Side-chain swaps in a minibinder against an HxlR-type protein

A tyrosine on a loop of the target stood out at this site, with side chains from the binder's first and third helices gathered around its ring. The target was an HTH hxlR-type domain-containing protein from Bacillales, and the binder was an 82-residue minibinder. Nothing was measured experimentally: all structures and binding effects were computed predictions.

Target sequence: MRPKLKHTYQIPSEATLDVLGGKWKTLILCQLYYGPKRTSELKKQMPDISQKILTQQLRELEEDGIVIRTVYSQVPPKVEYELSELGESLKPIMDLMCEWGERYLRGEIPGK

Starting binder sequence: SINAAYIPYMAFRRLRSGEGFKNASSVLQKLYEELLEYFGVSAEEIKDGFKEFRKEFKKHQPELYSKYSKEIDEGLEKVLSQ

That tyrosine was target Y34, and binder P8, F12, F53, E56 and H60 rested against it in the starting model. From helix 1, binder Y9 lay against target C30, Y33 and C98 and hydrogen-bonded to D95, while binder R13 and R14 formed salt bridges with target E102. From helix 2, binder E34, Y38 and F39 met target R106. A script chose the swaps for each candidate and applied them to the template, meaning the best design so far.

The first candidate was Y6F/R14K, and it was predicted to bind about the same as the template. Both swaps lay in helix 1. Without the hydroxyl, binder F6 still touched target L27, C30 and Q31 and added M46. Binder K14 kept the salt bridge to target E102 and stayed near the like charge of R106, while binder M10 lost contact with E102. The ring and the positive charge both survived, which probably explained the tie. The template was kept.

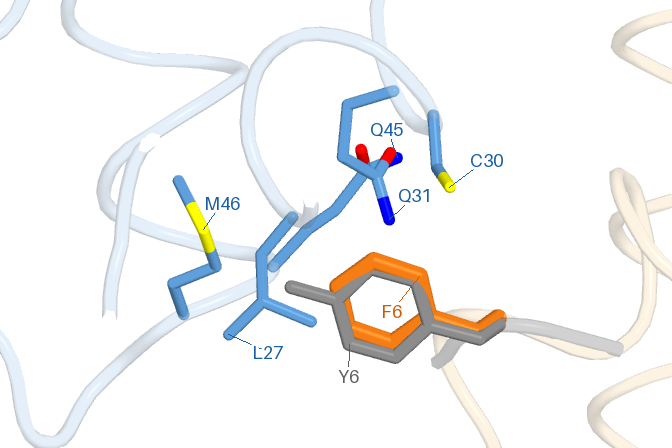
Y6F beside target L27, C30, Q31 and M46, with the old side chain gray, the new one orange and target residues blue. Dashes in these pictures mark polar contacts in a single prediction; some don't hold up in repeat predictions, and the text doesn't count them.

Swapped into the template, I2T/Y9H impaired predicted binding. Binder I2, in the opening loop, had touched target L105, whereas T2 lay against L27. Binder H9 kept the tyrosine's neighbours, target C30, Y33 and C98, but lacked its hydrogen bond to D95, perhaps because histidine is shorter. Binder Y6 also shifted from target L27 and Q31 toward C98 and E102, and binder A5 lost its backbone hydrogen bond to Q31. Either swap could have been responsible, and neither was kept.

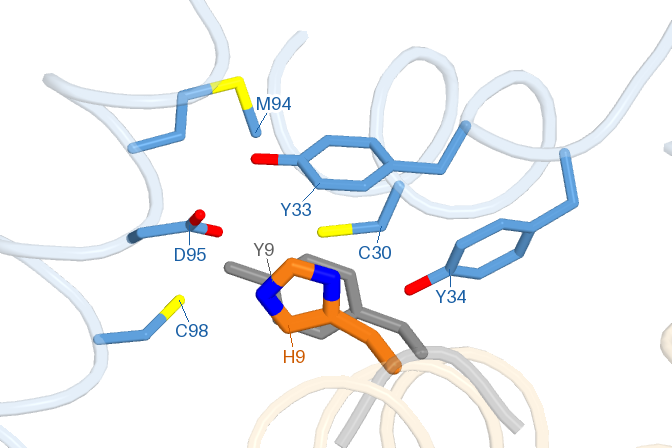
Y9H among target C30, Y33, D95 and C98.

The complex with the E34L/E56R variant was predicted to hold far less tightly than the template's. Binder E34 in helix 2 had formed a salt bridge with target R106, and binder E56 in helix 3 with target K37. The variant could not be placed reliably, so its contacts were unknown. Removing one negative charge and reversing another plausibly suited these basic partners poorly. The pair was dropped.

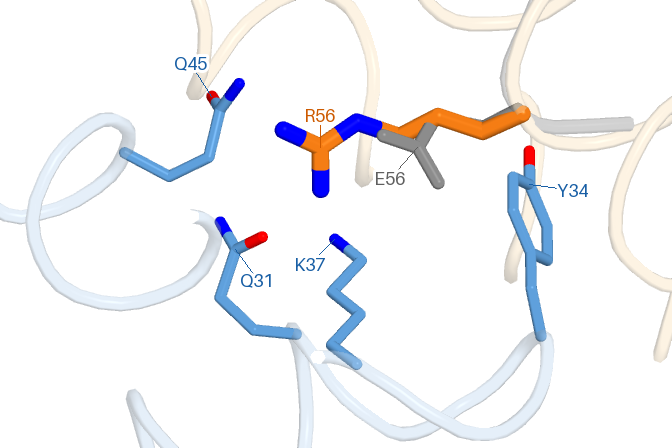
E56R, laid onto the earlier design's pose, with target Q31, Y34, K37 and Q45.

Next, M10R/Y38W versus the template: the variant was predicted to bind far more weakly. Binder M10 had rested on target E102, and binder Y38 on target R106. No dependable arrangement of the complex emerged. An extra arginine beside binder R13 and R14 may have concentrated too much positive charge, or the larger indole may have fitted badly against target R106. The template stood.

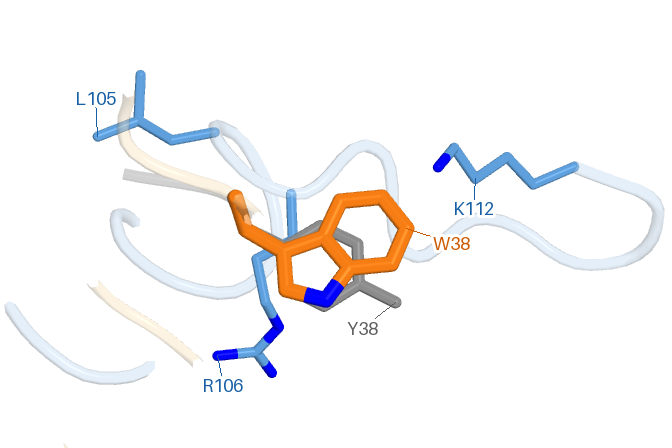
Y38W near target L105, R106 and K112.

Introduced into the template, E34D/F53W left predicted binding about where it was. The shorter binder D34 kept the salt bridge to target R106, giving up the packing there but also escaping the nearby negative charge of target E102. In helix 3, binder F53 had touched target Y34, while W53 made no lasting contact. Among smaller shifts, binder R13 gained target E99 and binder H60 lost target P36. The contact from position 53 seemed dispensable in this setting, but neither swap was carried forward.

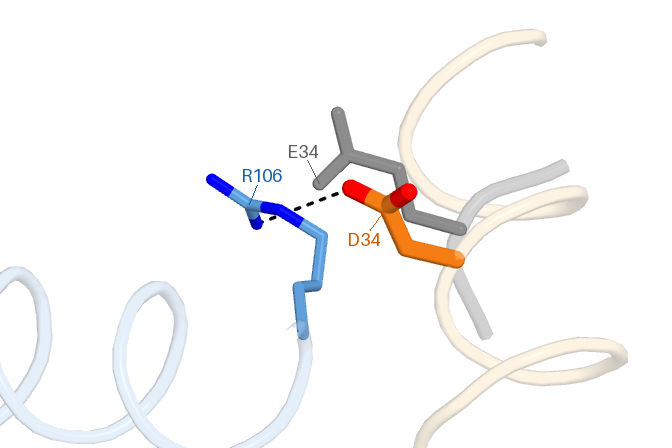
E34D beside target R106.

For Y9R/F39M, the modelled complex was far weaker than the template's. Binder Y9 had combined ring packing with its bond to target D95, and binder F39 had covered target E102, L105 and R106. The variant's position was too uncertain to read contacts from. Both swaps exchanged a rigid aromatic ring for a flexible chain, which may have filled these surfaces less well. Both were discarded.

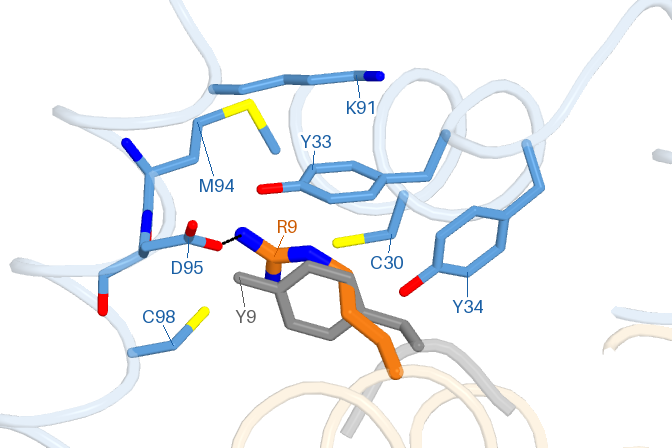
Y9R among target C30, Y33, K91, D95 and C98.

So, R13H/H60Y versus the template: the variant was predicted to bind far more tightly. Binder H13 still touched target D95 but lost the arginine's contact with C98 and its salt bridge to E102. In helix 3, binder H60 had lain along target Y34, G35 and P36. Y60 stayed against Y34 and G35 and hydrogen-bonded to the backbone of P36. Binder N3 and A5 also settled against target L27 as binder Y6 left it. A tyrosine long enough to reach the loop backbone offered a plausible explanation, although the swaps were not separated here. This candidate became the template.

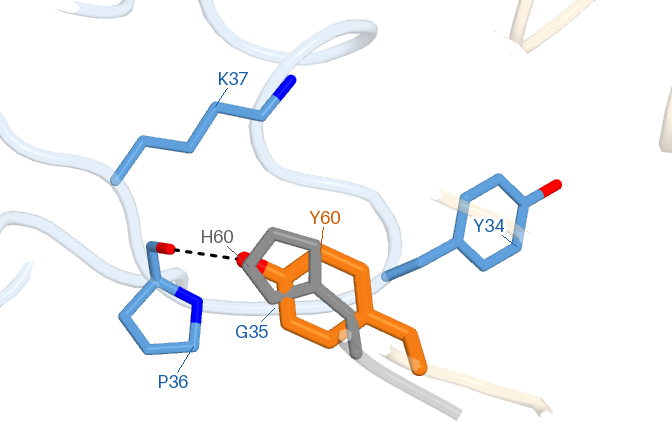
H60Y with target Y34, G35, P36 and K37.

Swapped into the new template, A4I/E52Q did not appreciably alter predicted binding. Binder A4 in helix 1 had no stable partner, and I4 only grazed target Q45. In helix 3, binder Q52 leaned on Q45 as the glutamate had, suggesting that this neutral partner did not require a charge. Binder I2 lost its contact with target L105. The template was unchanged.

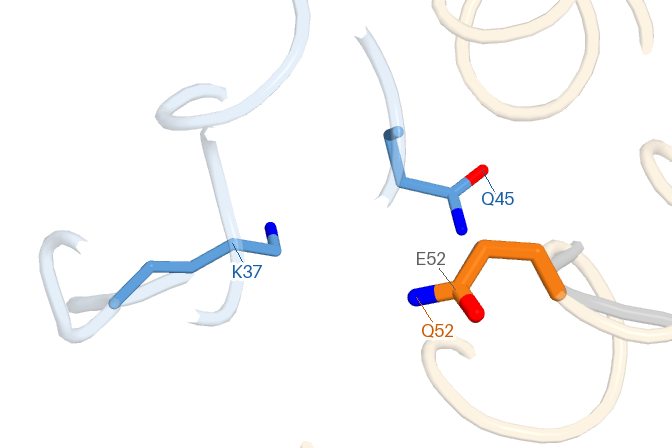
E52Q near target K37 and Q45.

The complex between the target and the R14Y/Y60L variant was computed to be far weaker than the template's. The swaps removed the charge that binder R14 had paired with target E102, along with the ring and hydroxyl that binder Y60 had presented to the Y34 loop. No trustworthy binding position was found, and either loss might have accounted for that. Neither swap was kept.

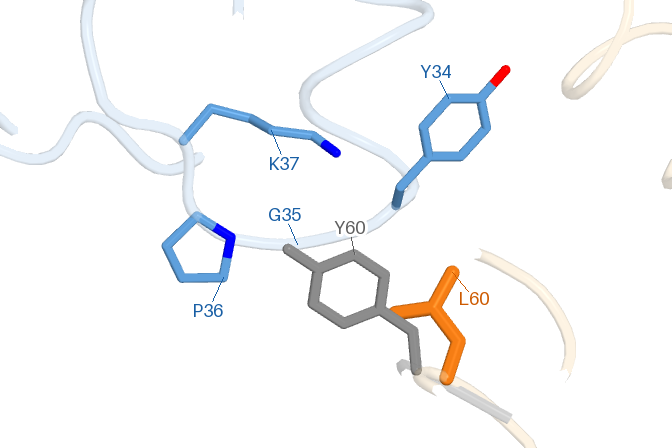
Y60L with target Y34, G35, P36 and K37.

Then A5R/Y60L versus the template: predicted binding was far weaker. The small binder A5 in helix 1 had fitted against target L27, Q31 and Q45, where an arginine might have lacked room. Again the variant could not be placed with confidence. Y60L was common to this candidate and the previous one, casting suspicion on leucine, whose side chain cannot hydrogen-bond to the loop, but it had not been tested alone. The template stayed.

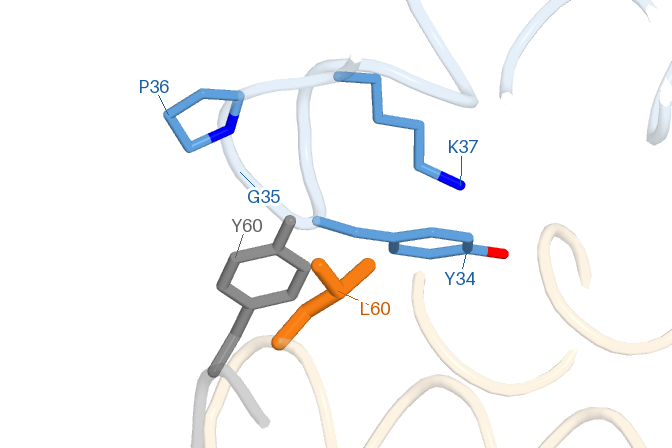
Y60L beside the target stretch from Y34 to K37.

Placed in the template, Y38E/Y60W greatly impaired predicted binding. Binder E38 still touched target R106, but no salt bridge appeared in exchange for the lost ring. Binder W60 covered target Y34, G35 and P36 without the hydrogen bond to the P36 backbone. Mere contact thus seemed insufficient, and the cost could have come from the missing bond, the missing aromatic face against R106, or both. The pair was set aside.

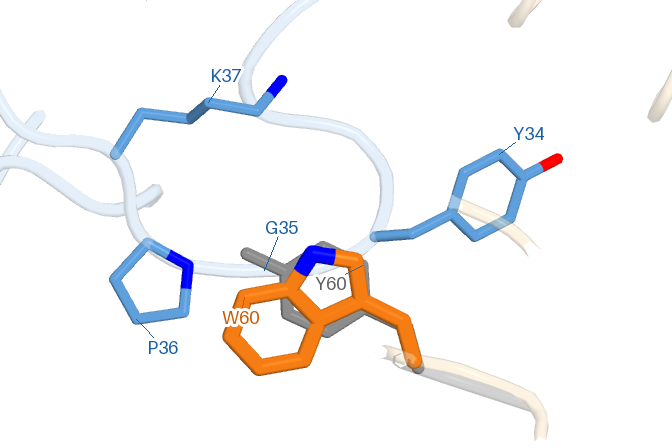
Y60W with target Y34, G35, P36 and K37.

The complex with the E52Q/E56D variant was predicted to hold about as tightly as the template's. Binder Q52 stayed against target Q45 and added a hydrogen bond to it. Binder D56 kept the salt bridge to target K37 but lost the glutamate's packing there. As at binder position 34, the charge appeared to matter more than the length of the acid. The template was retained.

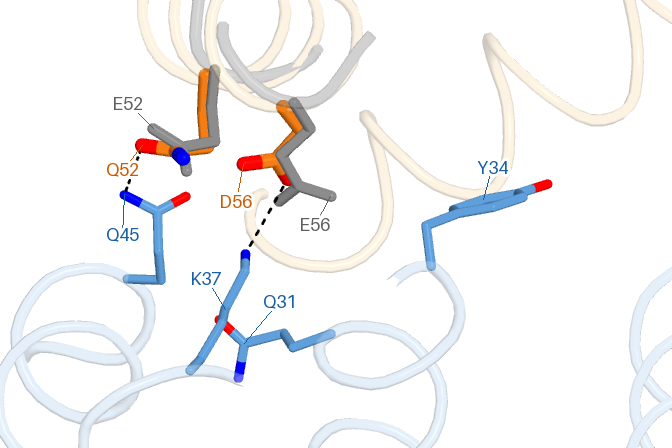
E56D and E52Q near target Q31, Y34, K37 and Q45.

Y38L/F39K versus the template: the variant was expected to bind far more weakly. Binder L38 touched target L105 instead of R106, and binder K39 held none of the phenylalanine's contacts with target E102, L105 and R106. Binder I2 and A5 also lost target L105 and L27, respectively. New hydrogen bonds from binder N3 and Y9 to the target backbone apparently could not make up for stripping these rings from helix 2. Neither swap was adopted.

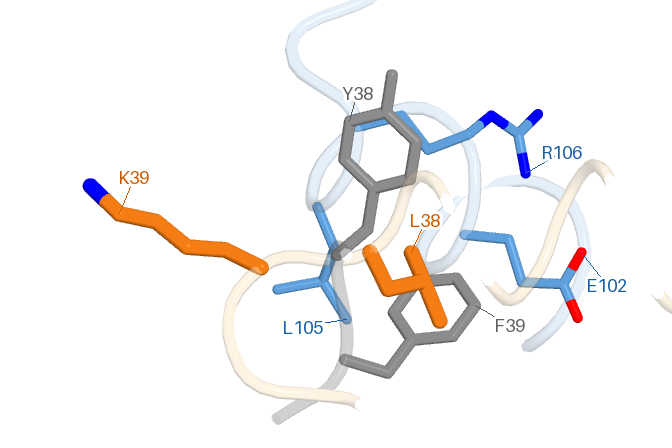
Y38L and F39K with target E102, L105 and R106.

Swapped into the template, H13R/E52Q boosted predicted binding. Binder H13 had touched only target D95, whereas the restored arginine lay along D95 and E99 and formed salt bridges with E99 and E102. Binder Q52 remained against target Q45. Because E52Q had appeared in earlier ties, the likelier source of the gain was the long, positive side chain reaching across an acidic helix face. Both swaps went into the template.

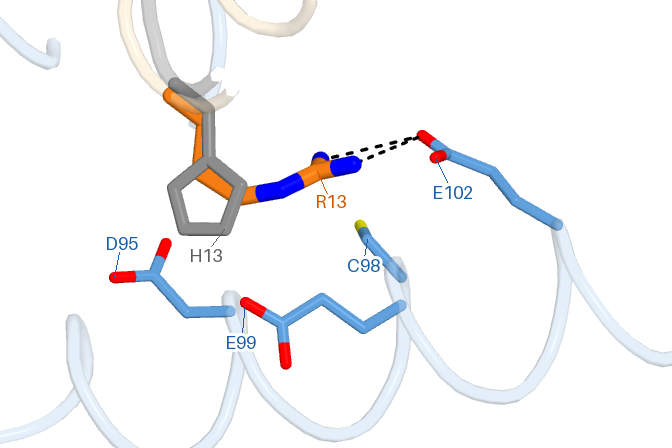
H13R among target D95, C98, E99 and E102.

With A4I/R14Y, the modelled complex was about as tight as the template's. Binder I4 again only brushed target Q45. Binder Y14 gave up the salt bridge to target E102 but replaced a like-charge approach to R106 with a hydrogen bond, possibly an even trade. Binder E34 lost its packing against R106. The tolerance of R14Y here pointed further toward Y60L as the trouble in R14Y/Y60L. The swaps were not carried forward.

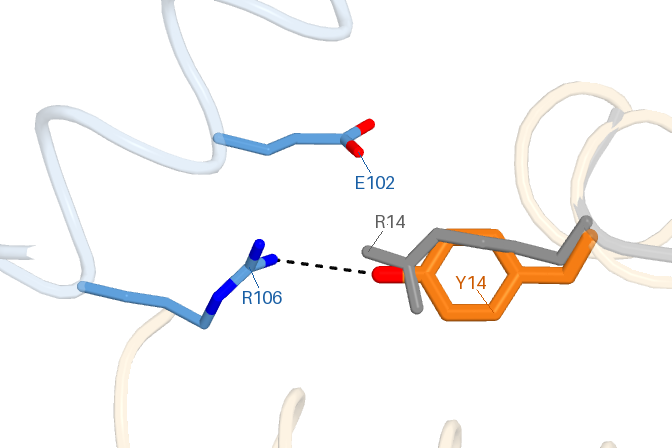
R14Y with target E102 and R106.

Introduced into the template, Y9F/F12Y sharply impaired predicted binding. Binder F9 kept the ring contacts with target C30, Y33 and C98 but had no hydroxyl for D95. Binder Y12 added target Y33 to its contact with Y34, while binder R13 lost both its packing and its salt bridge with target E99. The bond to D95 had also vanished with Y9H, which suggested that it mattered, although an effect of F12Y could not be excluded. The template stood.

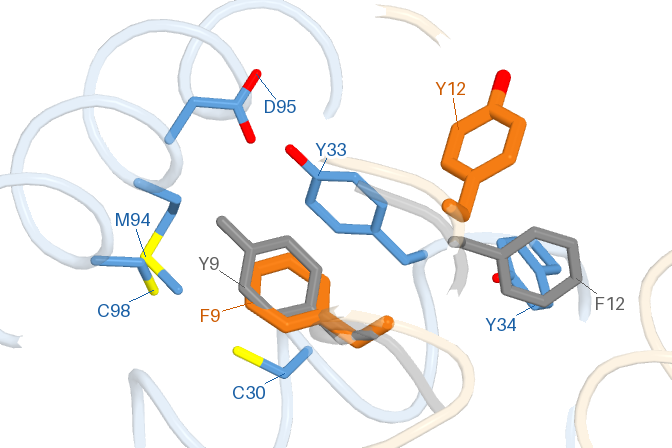
Y9F and F12Y among target C30, Y33, Y34, D95 and C98.

The best design overall was the template produced by H13R/E52Q. With position 13 back to arginine, it differed from the start only by E52Q/H60Y, and it was predicted to bind far more tightly.

Final binder sequence: SINAAYIPYMAFRRLRSGEGFKNASSVLQKLYEELLEYFGVSAEEIKDGFKQFRKEFKKYQPELYSKYSKEIDEGLEKVLSQ

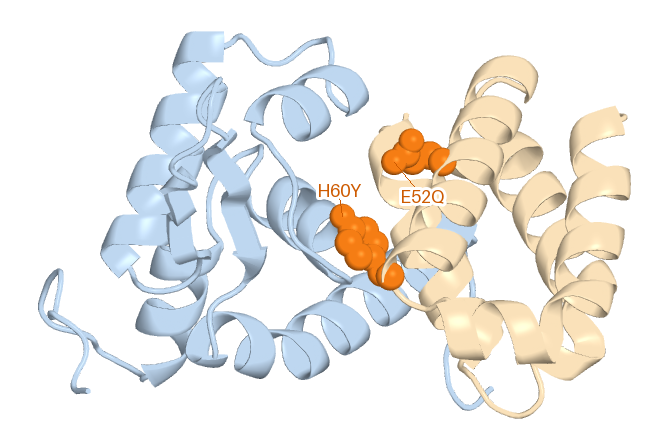
The whole final complex, with the target pale blue, the binder pale orange and the side chains changed by E52Q/H60Y as orange spheres.

Taken together, the predictions favored a binder with tyrosines that both packed and hydrogen-bonded: Y60 along the target's Y34 loop, reaching the P36 backbone, and Y9 against target C30, Y33 and C98, reaching D95. They also favored arginine at binder position 13, facing target D95, E99 and E102, and the rings of binder Y38 and F39 around target R106. Acids of either length served at binder positions 34 and 56, opposite target R106 and K37, and binder positions 4, 6, 14, 52 and 53 tolerated the swaps tried.

Since every swap came paired with another, the warnings for single positions remained inferences. The predictions disfavored candidates that replaced either hydrogen-bonding tyrosine, even with another aromatic residue, as well as those that altered Y38 or F39, removed the acids at positions 34 and 56 together, or put arginine at binder position 5 or 10.